Engineer: A tryptophan stands out among the helices that form the binding site on our target, a lysozyme inhibitor of the LprI family from Xanthomonas.

The target sequence is: MDLATTAQSNACWTKEVAQSQAHLNDYLQAARTRALTDFGLSADAFDAAQAAWRTYSERQCGNVRVLWGTASVALAKAASCRVDLNDQRSHDLWKSYLTYADRTPSIMPEPALRSGK

The starting minibinder, 83 residues long, is: QNLYDRMDESDKLWLIFLMVLVVKENAKEAGVKLSKKELMKAVKSFFQMYLFPEEYDPDDPEKPLSSEEFEKLYNKALKKFGQ

In silico complex, binder last:
Amino acid sequence: MDLATTAQSNACWTKEVAQSQAHLNDYLQAARTRALTDFGLSADAFDAAQAAWRTYSERQCGNVRVLWGTASVALAKAASCRVDLNDQRSHDLWKSYLTYADRTPSIMPEPALRSGK
Amino acid sequence: QNLYDRMDESDKLWLIFLMVLVVKENAKEAGVKLSKKELMKAVKSFFQMYLFPEEYDPDDPEKPLSSEEFEKLYNKALKKFGQ
């Protein structure tokens, strides 16, 4: 209880990370469907690009944690890094796969970019 | 639908590893030493609190995720990220 409570007090960004991961997964599912059905992209090509992005994002935010040193600030910065990369990826997928060249409304809403980047 | 069901496994593993680091840092700051079993239990409570916000009950921290199911994810997370 006490350690979970302490982690809870340091962990407001934890909810933001999980929300951004779930949100990205929603856009991924829709983007993959559109890519395969409307653009003729192979599942292997789509999935390989996502896997490469995932490896990059995990390594980048691991490096951010190391850059900020020890203690809670480094963990908060790694979390912020993850949210920022997830939000940017959601937006990139939306732009690439979930819009139309004309004024037809997009398949999903334009995702917000939550951080000030 | 809860956040757990909306996340893929790799996302869950990354988040679990981050939570391990948080709990370890908090224990160090509090001057508390945790066994491996105590650490896993603390991380499980933390994980359930945020990923199952409507189902998690602090008075019954063994639910909604079974200890067996969580331990599988926890061990995978430590293996993937715990170098």

Analyst: The structures and binding effects here are all model predictions, so experiments might show something different.

Engineer: In the first trial, does V32I+F46L give the binder improved recognition of the target?

Analyst: Yes, predicted recognition improves. In the binder's second helix, F46 rests against target A7, A11 and T14, and leucine trades T14 for Q8. Binder loop position 32 only grazes target L3 with either side chain. The smaller leucine may sit better on this alanine-rich patch, but neither replacement is tested alone. Both carry forward.

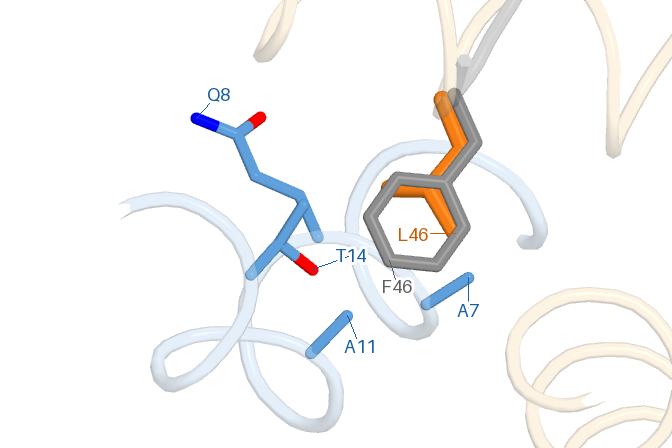
F46L beside target A7, Q8, A11 and T14, with the old side chain gray, the new one orange and target residues blue. In every panel, a dashed line is a polar contact in that particular model; only those that persist from model to model count as bonds in the text.

Engineer: Does adding S45I leave binding intact?

Analyst: Yes, predicted binding is essentially untouched. Neither serine nor isoleucine at this position in the binder's second helix keeps a contact with the target, which probably explains the tolerance. The replacement is set aside.

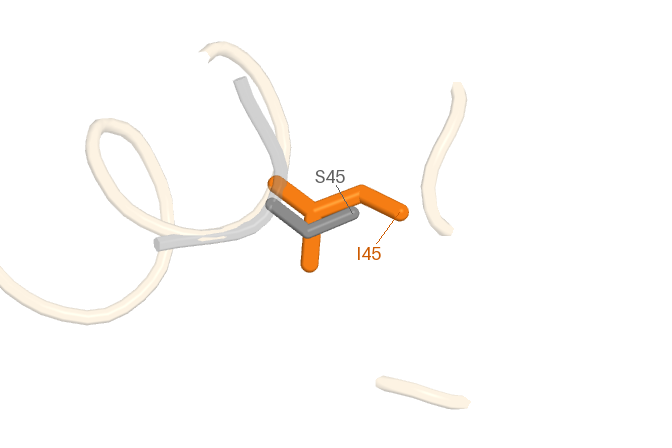
S45I, with no target residue near enough to draw.

Engineer: Is the R6S+K80Y version a better binder than the best design so far?

Analyst: No, it is predicted to be far poorer. Two salt bridges go: binder loop residue R6 to target D26, and K80 in the binder's third helix to target E58. Serine keeps the contact with target A22 and the backbone hydrogen bond to N25, while tyrosine hardly reaches E58. Lost charge pairing is the likely cause, though the two losses cannot be separated.

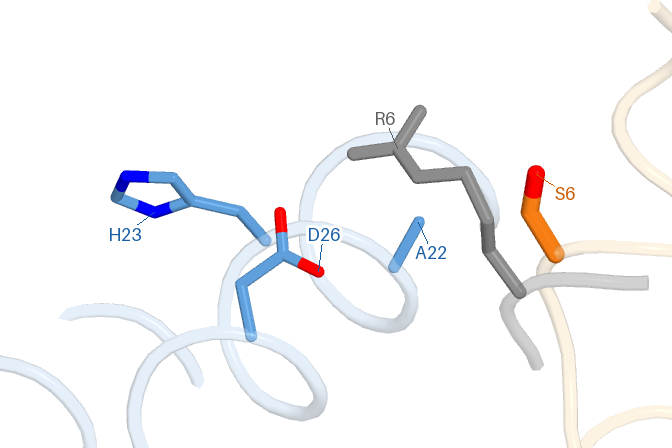
R6S beside target A22, H23 and D26.

Engineer: What happens to affinity when L18F is introduced?

Analyst: Predicted affinity rises. In the binder's first helix, L18 lies against target W13 and L75, whereas phenylalanine meets T14, L75 and A79. Its broad ring probably fills this largely nonpolar patch more fully. Other contacts shift too: binder D11 gains a backbone hydrogen bond to target Q21 and loses a salt bridge to R82. L18F joins the best design so far.

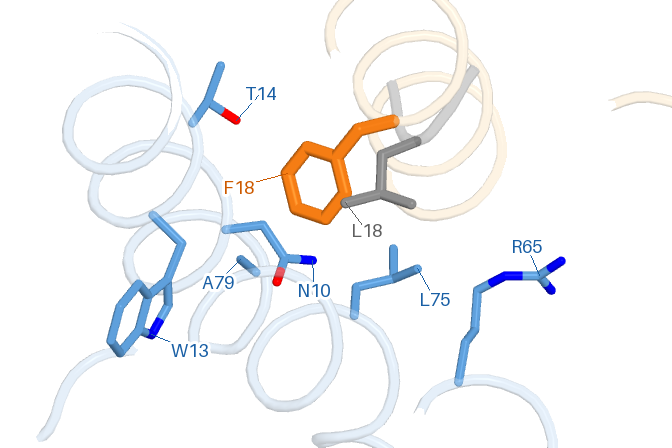
L18F among target W13, T14, L75 and A79.

Engineer: Does E25R confer improved recognition?

Analyst: No, predicted recognition worsens sharply. E25, in the binder's first helix, only brushes target N10 and L75. The variant cannot be placed reliably on the target, so its contacts are unknown. A longer, oppositely charged side chain may fit poorly here, but that is conjecture.

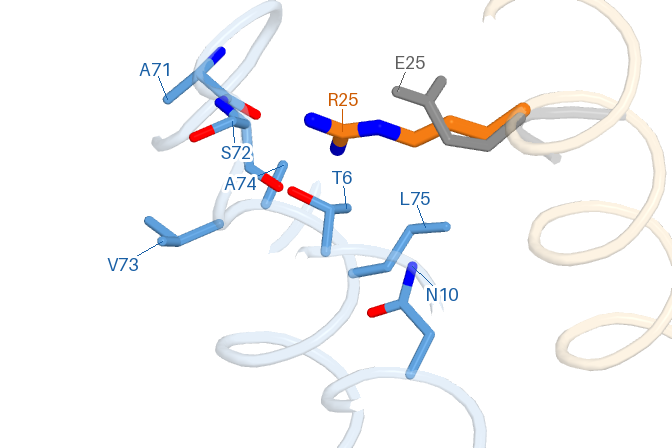
E25R laid onto the earlier design's pose, near target N10, S72 and L75.

Engineer: Does F81R leave binding intact?

Analyst: No, it impairs predicted binding. F81, in the binder's third helix, leans on target E58, and arginine makes a salt bridge there instead. That looks attractive, but charged groups must shed water to pair, and the bridge may not repay the loss of the ring's packing.

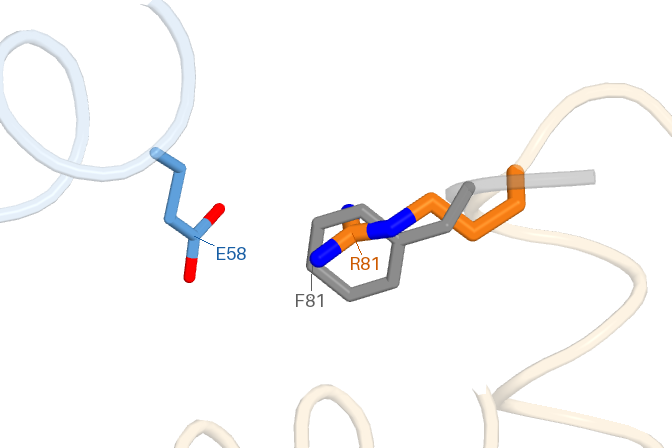
F81R beside target E58.

Engineer: Is W14L+L21P+Y50F a better binder than the best design so far?

Analyst: No, it is modelled as far poorer, with no dependable placement on the target. Beforehand, binder W14 covers target V17 and R82, binder L21 meets target R65 and L75, and binder Y50 touches target T14 and K15 and hydrogen-bonds to the A11 backbone. Proline could disrupt the first helix, leucine offers less surface than tryptophan, and phenylalanine lacks the hydroxyl. No single replacement can take the blame.

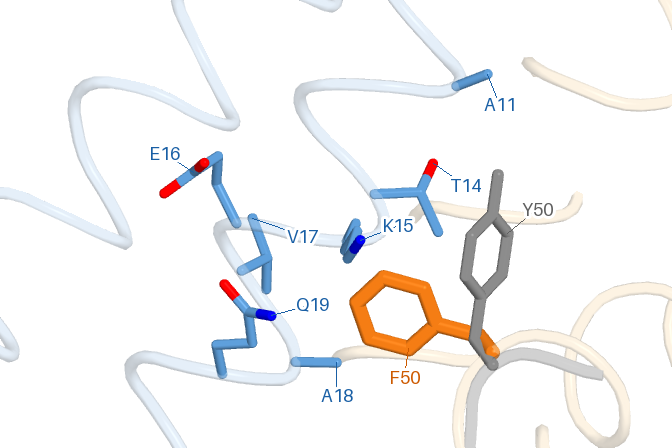
Y50F laid onto the earlier design's pose, near target A11, T14 and K15.

Engineer: What happens to affinity with S10K+L15A+E29Q?

Analyst: Computed affinity falls. All three lie in the binder's first helix. Position 10 still touches target R54, and position 29 still skims target T6. The clearest change is at binder L15, which nestles against target V17 and A18, while alanine scarcely reaches Q21. Lost nonpolar packing is plausible, but the two charge changes may also matter.

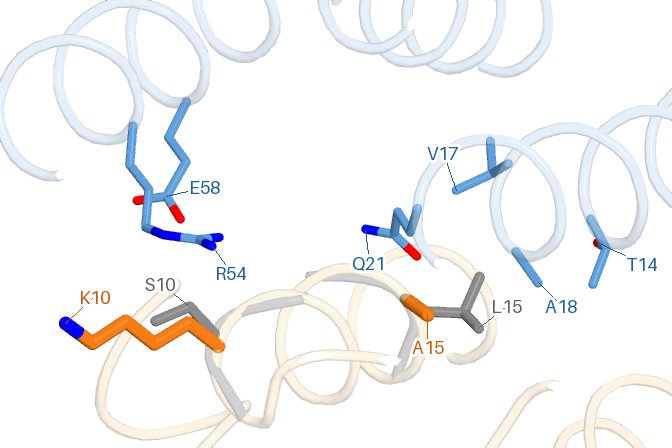
L15A and S10K with target V17, A18, Q21 and R54.

Engineer: Does K44H improve recognition?

Analyst: No, predicted recognition is about the same. Neither side chain at this position in the binder's second helix holds on to the target, so there is probably little to gain or lose. The best design so far stays as it is.

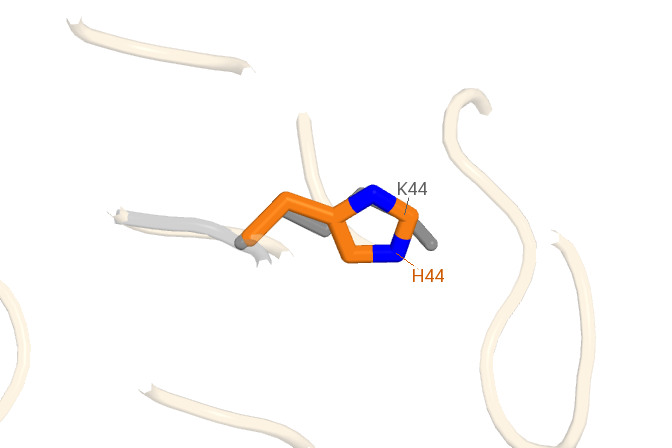
K44H, with no target residue close enough to show.

Engineer: Does binding survive R6E+M7V+E29K intact?

Analyst: No, predicted binding is badly impaired. Glutamate at binder position 6 loses the salt bridge to target D26 and puts like charges near each other. Valine keeps binder M7's contacts with target Q21 and A22, and binder K29 just grazes target T6 and S72. Either charge reversal could be costly, and a contribution from valine cannot be excluded.

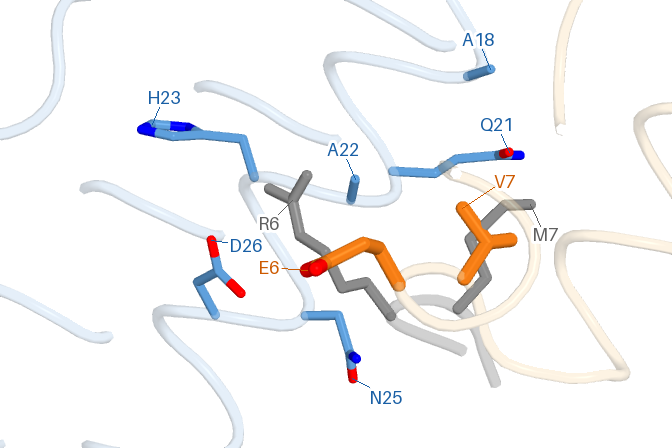
R6E and M7V near target Q21, A22, N25 and D26.

Engineer: Is the K63Y version a better binder than the best design so far?

Analyst: No, the predictions put them on par. This binder loop position makes no lasting target contact as lysine or tyrosine, so the ring presumably has nothing to engage. It is not kept.

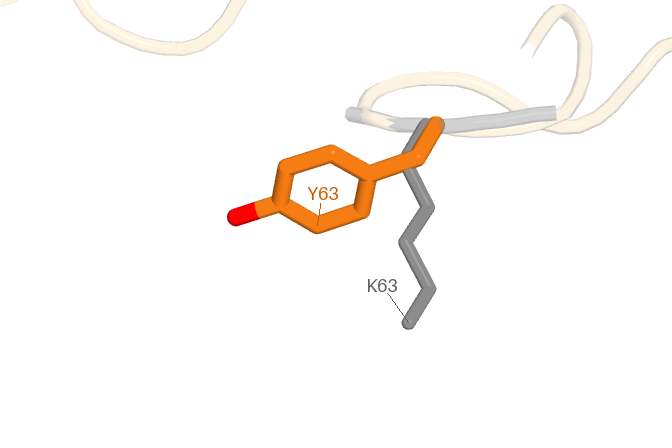
K63Y, with no target residue within drawing range.

Engineer: What does L15I do to affinity?

Analyst: Predicted affinity falls. Isoleucine retains leucine's contacts with target V17 and A18 and adds Q21, but binder D11 loses its backbone hydrogen bond to Q21, and binder Y50 its bond to target A11. Branching close to the backbone may shift how the helix sits. Together with the alanine variant, this suggests that leucine's size and shape both matter.

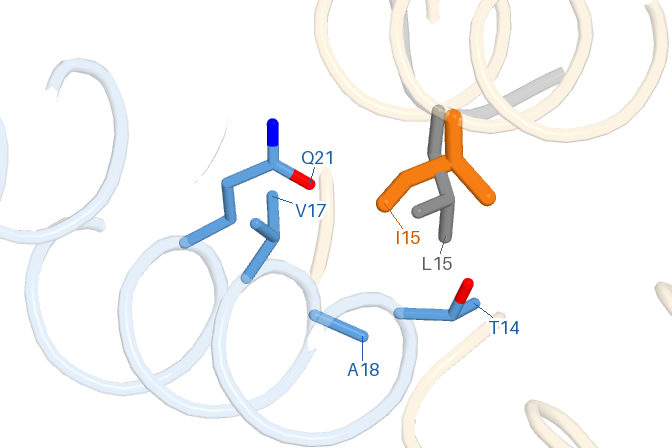
L15I among target T14, V17, A18 and Q21.

Engineer: Does D8N confer improved recognition?

Analyst: No, modelled recognition is essentially unaffected. Binder loop residue D8 forms a salt bridge with target R54, while asparagine only brushes R54 and N25. Binder D11 also pairs with that arginine, which may make the bridge from D8 dispensable. The aspartate stays.

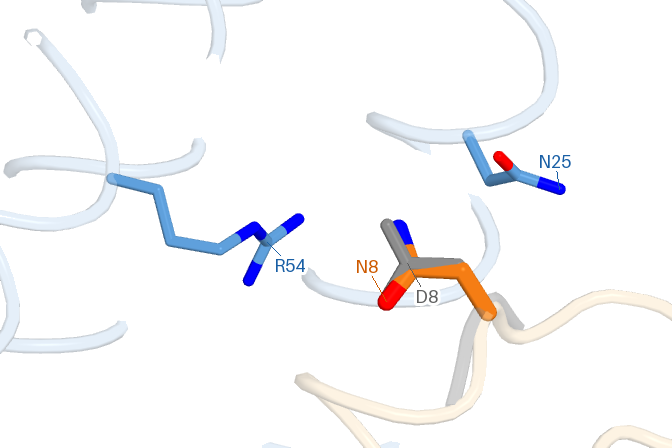
D8N beside target N25 and R54.

Engineer: Does L3A leave binding intact?

Analyst: No, it severely impairs predicted binding. L3, in the binder's opening loop, rests on target A18, and alanine makes no stable contact. This lone replacement suggests that leucine's nonpolar reach helps anchor that end of the binder.

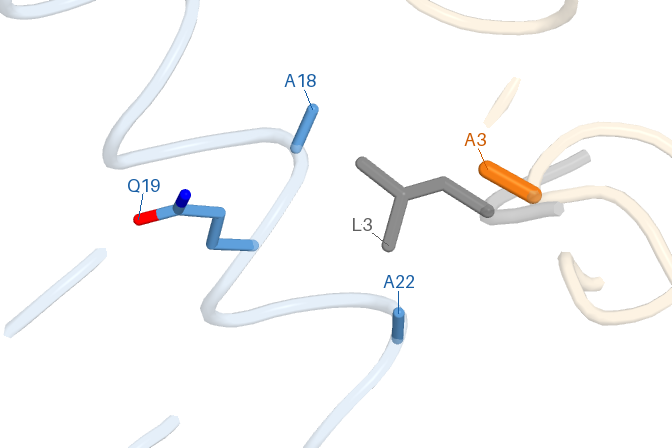
L3A near target A18, Q19 and A22.

Engineer: Does the L51P version bind better than the best design so far?

Analyst: No, it is expected to be a poorer binder. L51, in the binder's second helix, lightly touches target A18. Proline loses that contact, and neighbouring Y50 loses its hydrogen bond to target A11. Proline lacks the backbone hydrogen that helices use for bonding, so local distortion is a reasonable explanation.

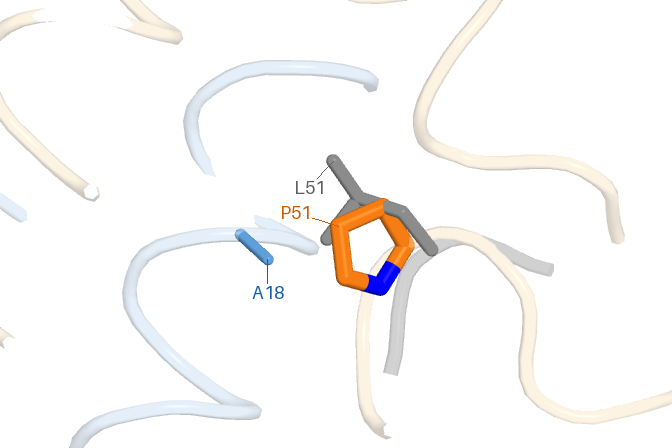
L51P beside target A18.

Engineer: What happens to affinity when D8E+D11E is introduced?

Analyst: Predicted affinity falls steeply. Both binder positions keep their salt bridges to target R54, and position 11 keeps its packing and backbone hydrogen bond with target Q21. Binder E11 also lies against R54, while binder S10 switches from packing to hydrogen bonding with it. These contacts do not explain the drop, though the longer side chains might be strained or crowded.

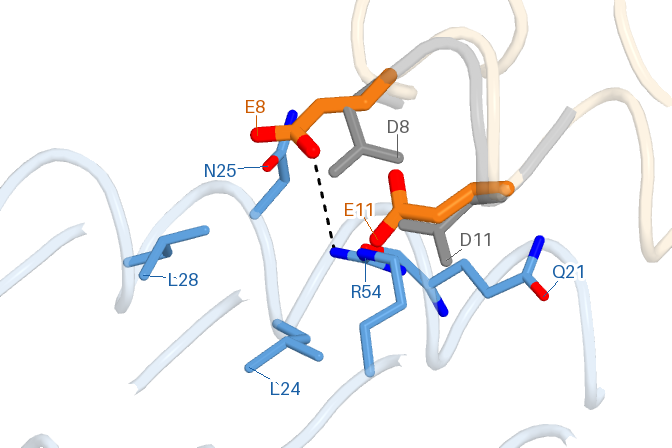
D11E and D8E near target Q21, N25 and R54.

Engineer: Does E29V improve recognition of the target?

Analyst: No, computed recognition becomes much worse. Binder E29 only skims target T6, valine has no lasting contact, and binder Y50 loses its bond to target A11. Such small changes hardly account for the result. Valine suits helices less well than glutamate, and the negative charge may matter, since the glutamine and lysine variants also lack it.

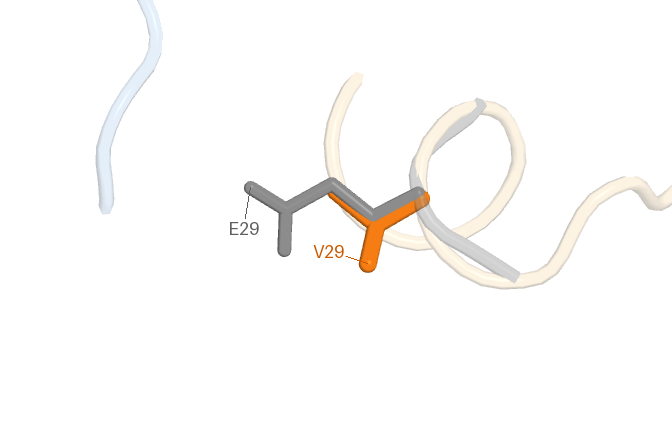
E29V, with the old binder laid onto the new pose and no target residue near enough to draw.

Engineer: Does K44H+S45I+Y50V leave binding intact?

Analyst: Yes, and it improves predicted binding. Binder positions 44 and 45 still make no sustained target contact. Binder Y50 gives up its hydrogen bond to the target A11 backbone and its packing against T14 and K15, leaving valine to brush T14, K15 and A18. K44H and S45I are each neutral alone, which points toward Y50V, but a combined effect is possible and the contacts do not explain the gain. All three carry forward.

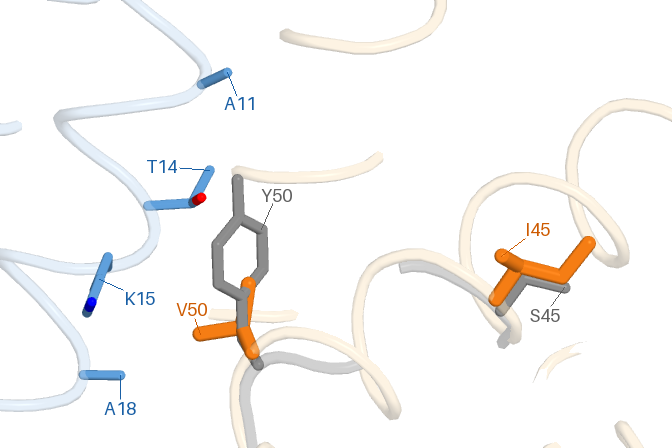
Y50V and S45I with target A11, T14, K15 and A18.

Engineer: Is R6F+L21Q+E29A a better binder than the best design so far?

Analyst: No, it is predicted to be far poorer. Phenylalanine at binder position 6 keeps the contacts with target A22 and N25 but cannot form the D26 salt bridge. Binder Q21 still meets target L75 and swaps packing against R65 for a hydrogen bond. Binder A29 grazes target L3 instead of T6. The result fits the earlier losses at positions 6 and 29 without isolating either.

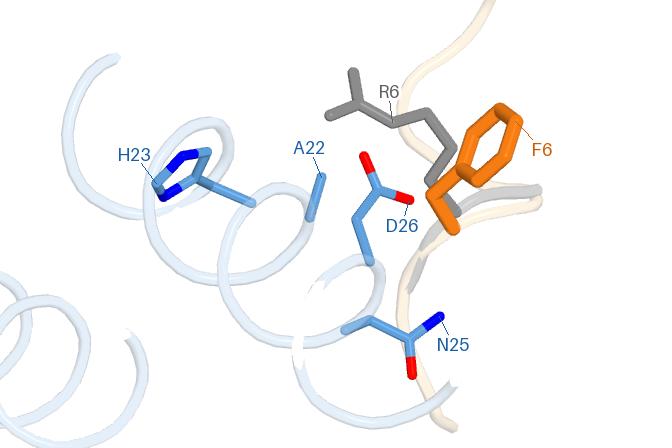
R6F near target A22, H23, N25 and D26.

Engineer: Which design comes out best overall?

Analyst: The one carrying L18F+V32I+K44H+S45I+F46L+Y50V. It is predicted to bind far better than the start, with a confidently modelled interface.

Its sequence is: QNLYDRMDESDKLWLIFFMVLVVKENAKEAGIKLSKKELMKAVHILFQMVLFPEEYDPDDPEKPLSSEEFEKLYNKALKKFGQ

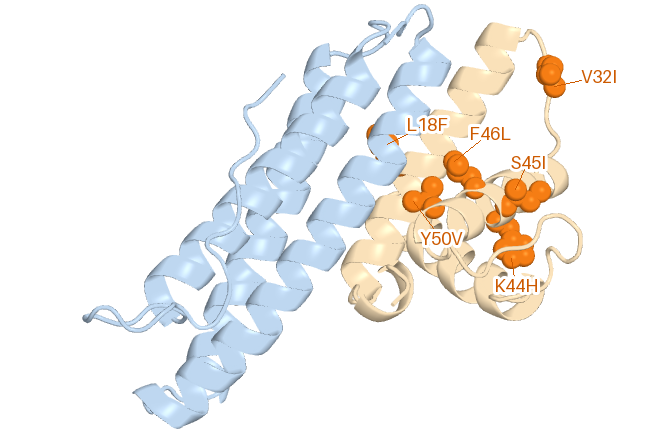
The whole final complex, with the target pale blue, the binder pale orange and side chains that differ from the start as orange spheres.

Engineer: What does this target want from a binder?

Analyst: The predictions favor a first helix with a well-fitted nonpolar face: phenylalanine at 18, which in the final complex meets target W13, T14, L75 and A79, and leucine at 15 against target V17 and A18. Beyond that helix, they favor leucine at binder position 3 against target A18, and phenylalanine at 81 against target E58. Binder W14 and L21 also line the interface, though they are only changed alongside other residues.

Around this packing, the favored charge pairs are binder R6 with target D26, binder D11 with target R54, and binder K80 with target E58, again on evidence from combined replacements. Glutamates at binder positions 25 and 29 are worth keeping despite their sparse contacts. Binder positions 44, 45 and 63 tolerate the replacements tried, and neither the D8 salt bridge nor the Y50 hydrogen bond appears essential.

In the binder, the predictions argue against shrinking L3, reshaping L15, lengthening D8 and D11 together, putting proline in the contacting helices, or trading the F81 ring for a salt bridge.